The target is a CdiI immunity protein domain-containing protein from an Acidobacteriota bacterium.

Target sequence: MSRGDDSRIDPADYSALSNFLRGYLHEDSALEYESPRAAAQAFRKDADERETSIVRSELDHLLQVTSAVPESQLIRILADQLGCRRHFRTRKEVEQLRDALK

Starting nanobody, numbered sequentially along the chain: QVQLQESGGGLVQPGGSLRLSCSASGSISSMLGVGWYRQALGKQRELVANIDRFGDIIYIDSVKGRFTISRDNAKNMVYLQMNSLKPEDTAVYFCNALKAGPGPGSPGTDYWGQGTQVTVSS

Backbone model:
């Protein structure tokens, strides 16, 4: 039932973001990266400018469309629909991830 | 299968302008991004500009302020307005579309046009 509120996003609109989250913020990512910021920096080195800009834009759009919902719902979208296994506690932490992709 | 067809290339003097158009055989509103690349003789293809499905735009530094990318999703058209052209802008310009895979986590597919020649010479 909690996923009914998530129907306002279409996960297919966030496929590049999901690829990034699954690849760099997986369940073992703390063994490779000390922080989500470090993971984002590694992604920027591995990807080209277009790929980085698309991921950043998808994350920015997600933050924009979820601005009026509880931040716990944003966190659930990242984990349950987009495959992020690294725990985020606040919207500000997710915003810091977006800013690290610039 | 998305087909892309460029037009609007040609010969122009330095300081001149050209508008490139790209017609897509399918919907561009669902693409992860659409844009323009260029390849000068003897060089690798390089990004020029990209606009993603949410309207976020990037340009390479050498064209910022001179080139403007835009799109018309209803007509499946992508445009590149090129102003203040310089000889170093001489290249074959390719339209590109990045199609999302069938679900989250799936790799995308690049589609390319055949290219249109832009030549800037005095």
């Amino acid at each position: 039932m909690s996923r009914g509120d998530d129907s306002r996003i279409d996960p297919a609109d966030y496929s590049a973001l999901s690829n990034f989250l699954r690849g760099y913020l997986h369940e073992d990512s703390a063994l490779e990266y000390e922080s989500p910021r470090a993971a984002a920096q590694a992604f920027r080195k591995d990807a080209d400018e277009r790929e980085t800009s698309i991921v950043r834009s998808e994350l920015d759009h997600l933050l924009q469309v979820t601005s009026a919902v509880p931040e716990s719902q944003l966190i659930r979208i990242l984990a349950d629909q987009l495959g992020c296994r690294r725990h985020f506690r606040t919207r500000k932490e997710v915003e810091q991830l977006r800013d690290a992709l610039k | 299968q998305v087909q892309l067809q460029e037009s609007g290339g040609g010969l122009v003097q330095p300081g001149g302008s050209l508008r490139l158009s790209c017609s897509a055989s399918g919907s561009i509103s669902s693409m992860l991004g659409v844009g323009w690349y260029r390849q000068a003789l003897g060089k690798q293809r390089e990004l020029v500009a990209n606009i993603d499905r949410f309207g976020d735009i990037i340009y390479i530094d050498s064209v910022k302020g001179r080139f403007t990318i835009s799109r018309d999703n209803a007509k499946n058209m992508v445009y590149l307005q090129m102003n203040s052209l310089k000889p170093e802008d001489t290249a074959v310009y390719f339209c590109n579309a990045l199609k999302a895979g069938p679900g989250p986590g799936s790799p995308g597919t690049d589609y390319w046009g055949q290219g249109t020649q832009v030549t800037v010479s005095s």

All structures and statements about binding here come from computation, not from experiment.

Round 1 makes N50→R, R53→H, N96→W and P104→F in the nanobody, and is predicted to impair binding severely. Binder N50 and N96 originally meet target R50, through packing and a hydrogen bond respectively. The new arginine turns to target S53 and S57, W96 only packs against the target arginine, and H53 lacks the old salt bridge to target D13. F104 reaches target N19 and R22, but the pose shifts and binder Y37 loses its hydrogen bond to target R50. Added charge and bulk near that arginine may be responsible.

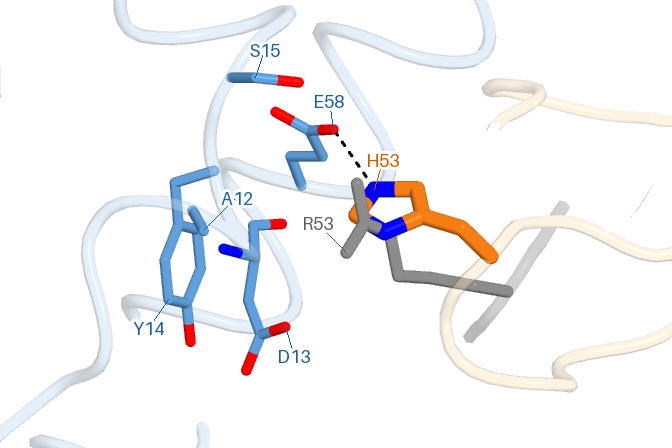
R53→H beside target A12, D13, S15 and E58, with the old side chain gray, the new one orange and target residues blue. Throughout, dashed lines are the polar contacts of just the one model drawn; a bond that most other predictions lack is treated as absent in the text.

Round 2 tries G105→L in CDR3, and computed binding is essentially unchanged. The glycine only grazes the target, whereas leucine rests against target G23. That small contact brings no evident benefit, so the starting design remains the reference, the best design so far.

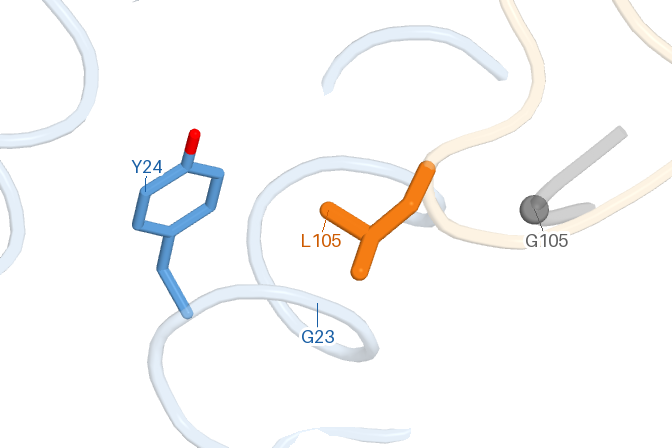
G105→L near target G23 and Y24, with the old binder laid onto the new pose.

In round 3, R53→F in CDR2 has a neutral predicted effect and is not kept. Phenylalanine still lies against target D13 but gives up the salt bridge to it and the hydrogen bond to the backbone of target A12. Those polar contacts seem dispensable here, or are offset by new ones such as binder G101 bonding to target N19.

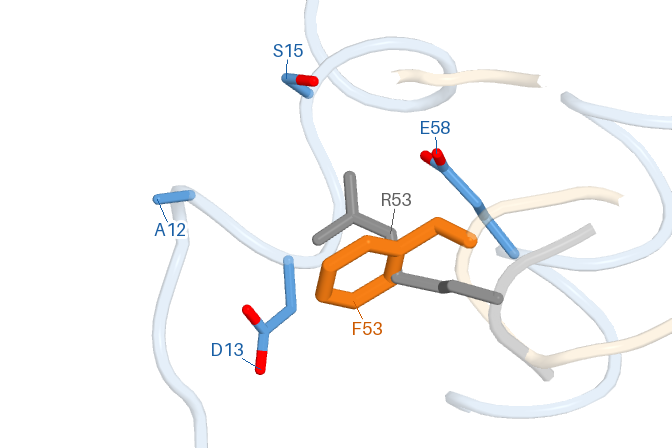
R53→F with target A12, D13, S15 and E58.

Round 4 combines F54→L, D56→R, S106→V and T109→G, which are predicted to destabilize the complex greatly. No reliable pose emerges, so only the old contacts offer clues. Binder F54 lies against target E58 and H61, and binder D56 pairs with target R56. A smaller side chain at the former and a reversed charge at the latter are both plausible liabilities.

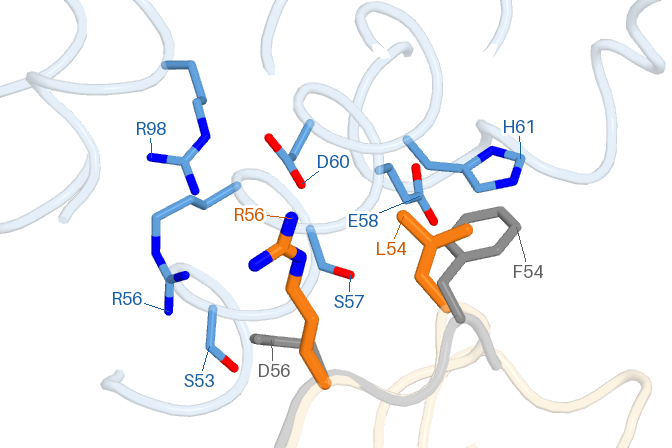
D56→R and F54→L near target R56, S57, E58 and H61, with the variant laid onto the earlier pose.

With D52→Y and L98→F in round 5, computed binding goes down sharply. Binder 52 trades a hydrogen bond to target S57 for packing against S53 and I54, while F98 extends from target R50 to I54. Binder Y37 and N50 both lose hold of target R50, suggesting that the rings crowd this helix.

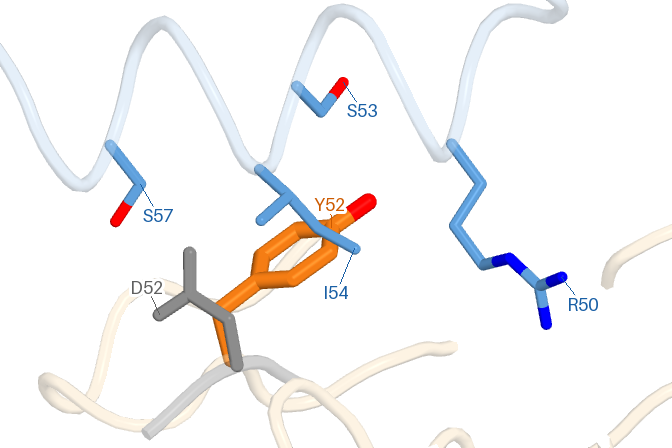
D52→Y with target R50, S53, I54 and S57.

Round 6 introduces N50→D and G108→N, and the predicted effect is positive. Aspartate keeps the asparagine's packing against target R50 and adds a salt bridge, while the backbone of binder G33 gains a hydrogen bond to the same arginine. Binder R53 exchanges its salt bridge with target D13 for a hydrogen bond to S15. N108 merely brushes target E51, so the added charge is the likelier cause, though it is not isolated. Both mutations enter the reference.

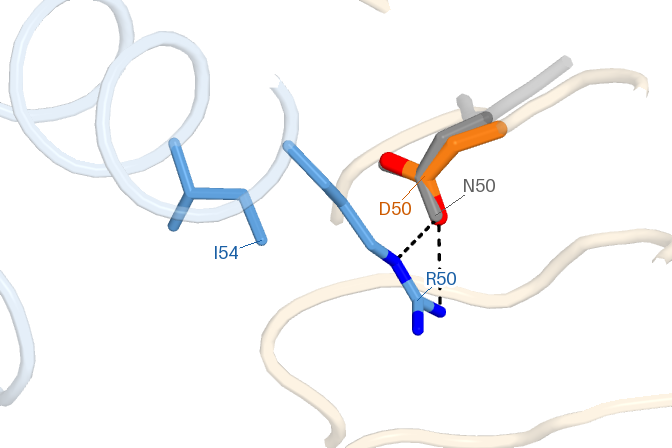
N50→D with target R50 and I54.

Round 7 applies D50→I, L98→V, G101→S and D110→E, and is predicted to impair binding drastically. The complex cannot be modelled with confidence. Binder D50, L98 and D110 all engage target R50 in the reference, so removing a charge, shortening a hydrophobic side chain and lengthening an acid may together dismantle its surroundings.

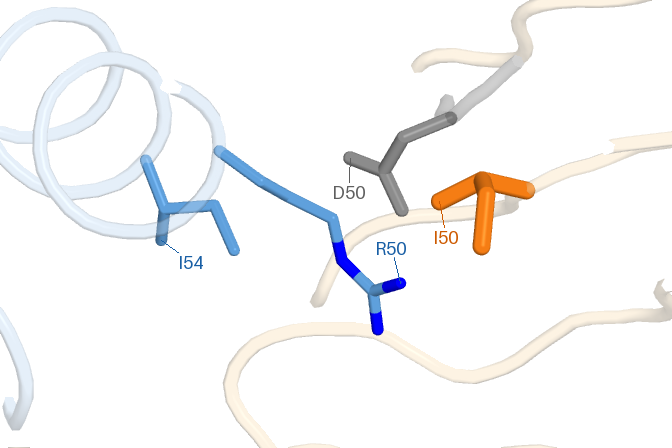
D50→I with target R50 and I54.

Round 8 takes G101→S alone, which is predicted to improve binding. Glycine bonds to target N19 only through its backbone; serine preserves that bond and adds one from its hydroxyl. A small polar side chain suits the asparagine's amide, and was probably not the problem in the previous round. S101 joins the reference.

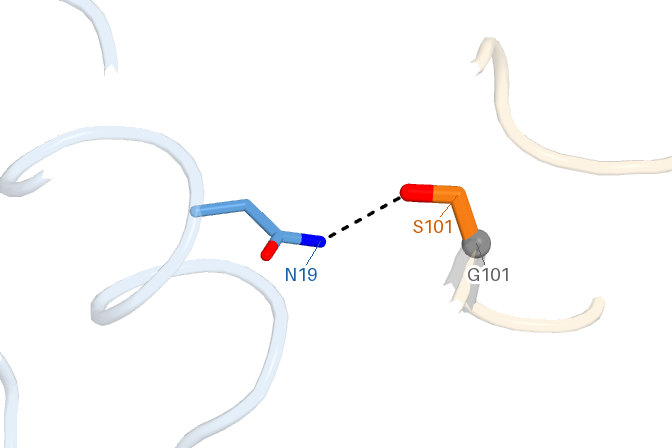
G101→S with target N19.

For L32→F, F54→L, I58→V and L98→W in round 9, the predicted effect is strongly negative, and the pose is unresolved. In the reference, binder L32 touches target A16 and I54, F54 spans D13, Y14, E58 and H61, I58 meets E49 and S53, and L98 lies against R50. All stay hydrophobic, which suggests that shape matters as well as character.

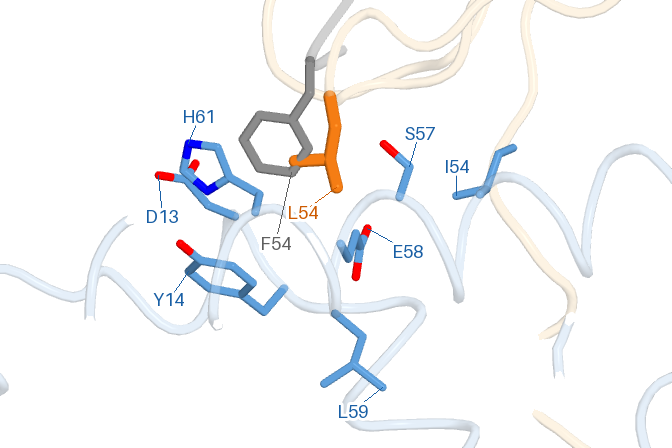
F54→L near target D13, Y14, E58 and H61, with the variant laid onto the earlier pose.

Round 10 brings G33→E, D52→S, F54→N and S101→T, and computed binding falls steeply, again without a trustworthy pose. Binder G33 approaches target R50 through its backbone, so there may be little room for glutamate despite its complementary charge. The variant also removes the ring at binder 54 and alters the partners of target S57 and N19.

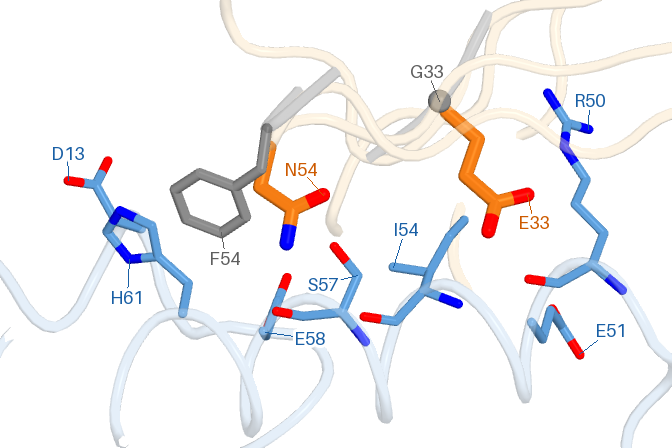
F54→N and G33→E near target D13, R50, E58 and H61, with the variant laid onto the earlier pose.

K99→R in round 11 leaves predicted binding about where it was. Neither side chain makes a lasting contact with the target, although binder P104 now touches target G23. The reference keeps its lysine.

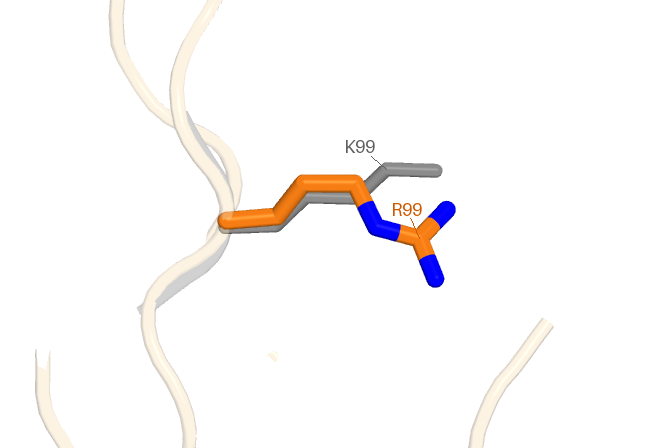
K99→R, with no target residue close enough to be drawn.

Round 12 makes V34→L, D56→H, A97→L and A100→F, and is predicted to destabilize the complex. Binder L34 and L97 only skim target R50, and binder 56 moves its hydrogen bond from target S57 to S53. F100 presses against target S15 and N19, while neighboring S101 loses its bonds to N19. The new packing may come at the expense of that polar contact.

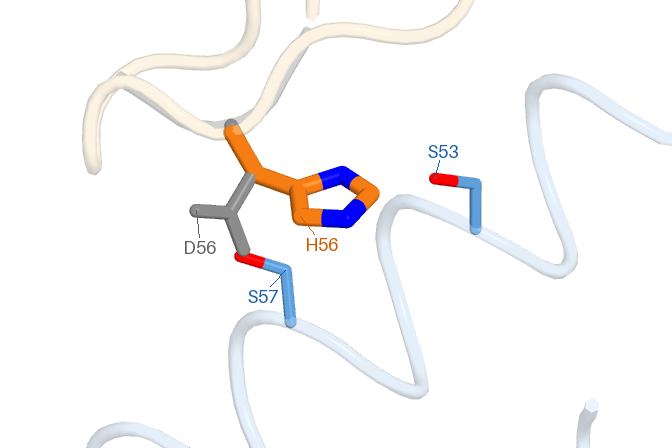
D56→H with target S53 and S57.

In round 13, D50→Y, R53→K, N96→E and S101→L send computed binding down. Binder E96 gains a salt bridge to target R50, but Y50 gives one up. K53 retains the ion pair that the reference's arginine makes with target E58, but not its hydrogen bond to S15. L101 abandons target N19 for A16 and E51. The lost polar contacts seem to outweigh the gains.

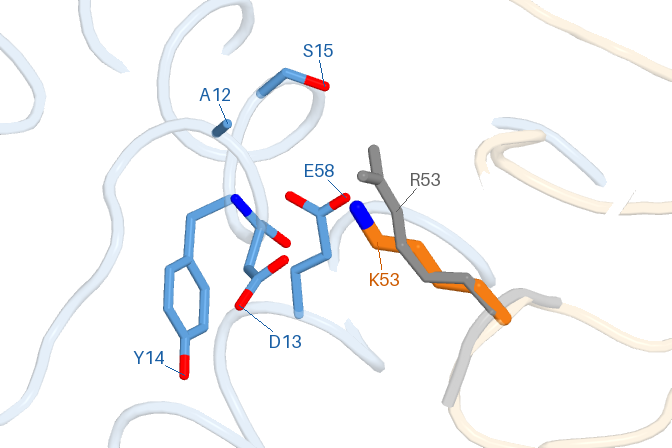
R53→K with target A12, D13, S15 and E58.

Round 14 pairs D50→N with G103→T, and the predicted effect is negative. The restored asparagine still touches target R50, but the salt bridge and the bond from binder G33 disappear, consistent with a preference for aspartate. T103 may contribute too: it lacks the glycine's fleeting contact with target N19 and R22, and nearby S101 lets go of N19.

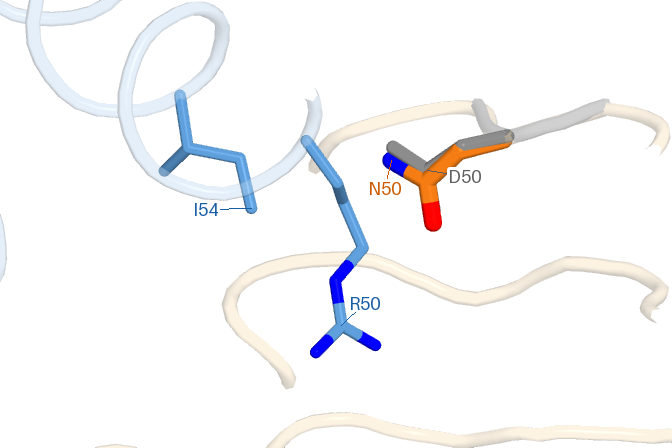
D50→N with target R50 and I54.

Round 15 tests I58→M, N96→D, L98→M and S101→T, which are predicted to impair binding greatly. Binder D96 turns a hydrogen bond with target R50 into a salt bridge, M58 shifts from target S53 toward R50, and M98 additionally reaches E51. T101 keeps only the backbone bond to target N19. These modest changes do not explain so large a drop.

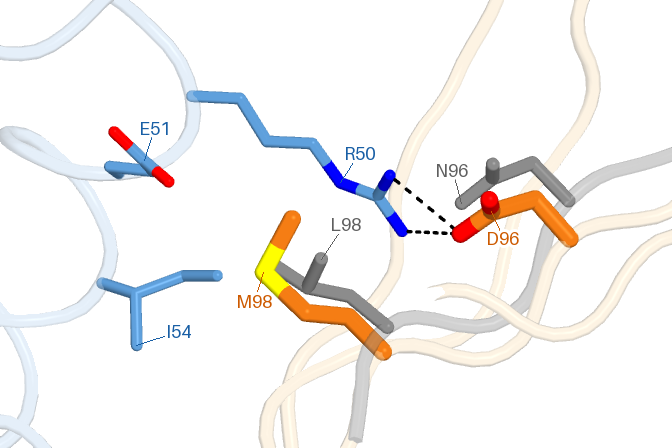
L98→M and N96→D with target R50, E51 and I54.

With L32→W, V34→Q, I58→N and G103→S in round 16, computed binding drops heavily and no dependable pose is found. Tryptophan may be too large where binder L32 meets target A16 and I54, and asparagine may not replace the packing of binder I58 against target E49 and S53. The other two positions have only marginal contacts in the reference.

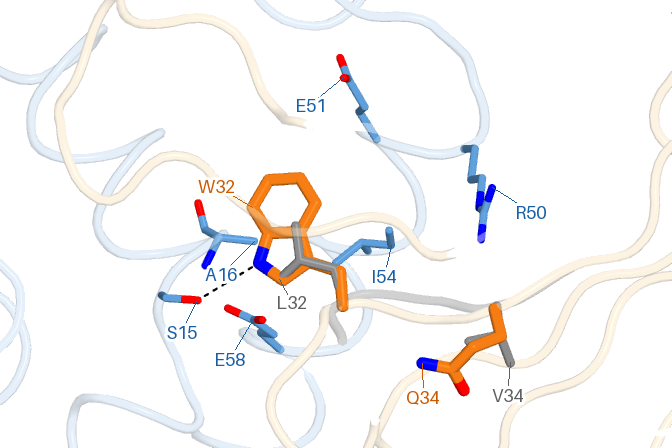
L32→W and V34→Q near target A16, R50 and I54, with the variant laid onto the earlier pose.

Round 17 combines M31→F, F54→Y, D56→T and N96→D, and is predicted to stabilize the complex. Binder Y54 keeps its ring against target E58 and H61 and adds a hydrogen bond to the backbone of D13. D96 now forms a salt bridge with target R50, as well as a backbone hydrogen bond. T56 preserves the contacts with target S57, and position 31 stays clear of the target. Y54 and D96 are the likeliest contributors, although D96 did not rescue round 15. All four mutations pass into the reference.

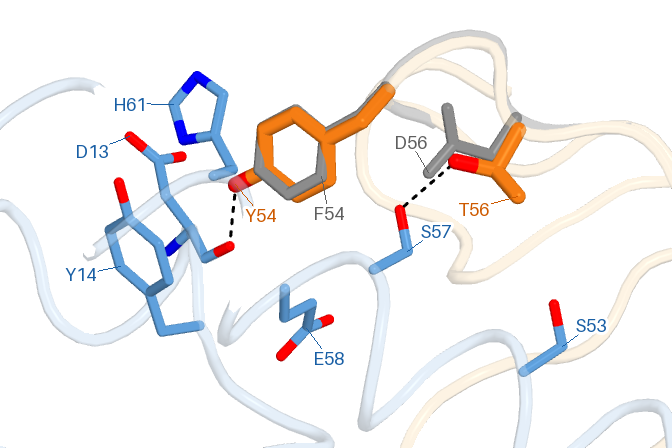
F54→Y and D56→T with target D13, S57, E58 and H61.

Round 18 tries A100→L, and computed binding goes down. Alanine only grazes target S15, whereas leucine contacts S15, A16 and N19, and binder S101 loses its backbone bond to N19. This echoes F100 in round 12 and suggests that bulk here displaces the loop.

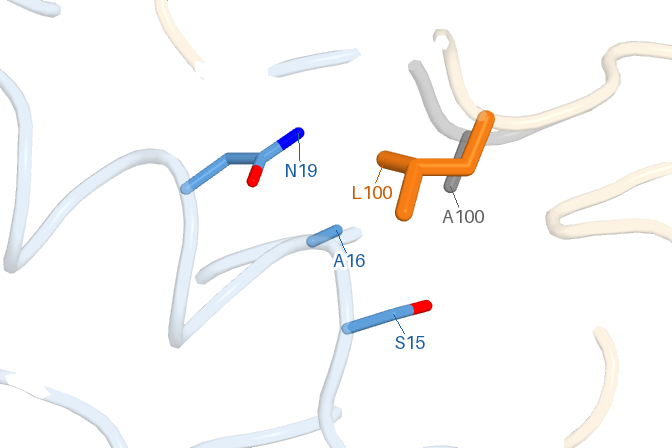
A100→L with target S15, A16 and N19.

The best design is therefore that of round 17, carrying M31→F, N50→D, F54→Y, D56→T, N96→D, G101→S and G108→N. Its interface is modelled confidently, and it is predicted to bind far better than the start.

Final sequence: QVQLQESGGGLVQPGGSLRLSCSASGSISSFLGVGWYRQALGKQRELVADIDRYGTIIYIDSVKGRFTISRDNAKNMVYLQMNSLKPEDTAVYFCDALKASPGPGSPNTDYWGQGTQVTVSS

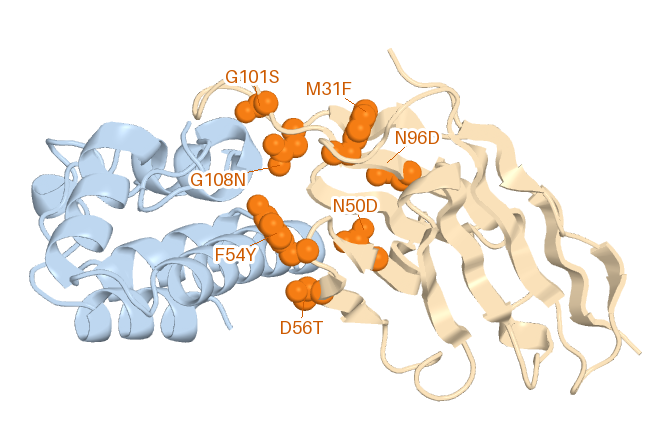
The final complex, with the target pale blue, the binder pale orange and side chains that differ from the start as orange spheres.

Above all, the predictions favor an acidic, closely fitted setting for target R50: aspartates at binder 50, 96 and 110, hydrogen bonds from Y37 and the G33 backbone, and packing from L47, I58 and L98. Along the same target helix, they favor leucine at binder 32 against I54, small polar residues at 52 and 56 for S57, and an aromatic ring at 54 against E58 and H61, with tyrosine also reaching the D13 backbone. Binder R53 makes polar contacts nearby, though phenylalanine is tolerated there in the starting design. At target N19, the preference is for serine at binder 101 beside a small residue at 100.

The predictions argue against bulk at binder 100 and, less directly, against losing the charge at 50, removing the ring at 54, replacing L98 or crowding target R50. Those latter warnings rest on combined mutations. Only the preferences at 100 and 101 come from single changes, and together they suggest that well-placed hydrogen bonds to target N19 are worth more than extra hydrophobic contact.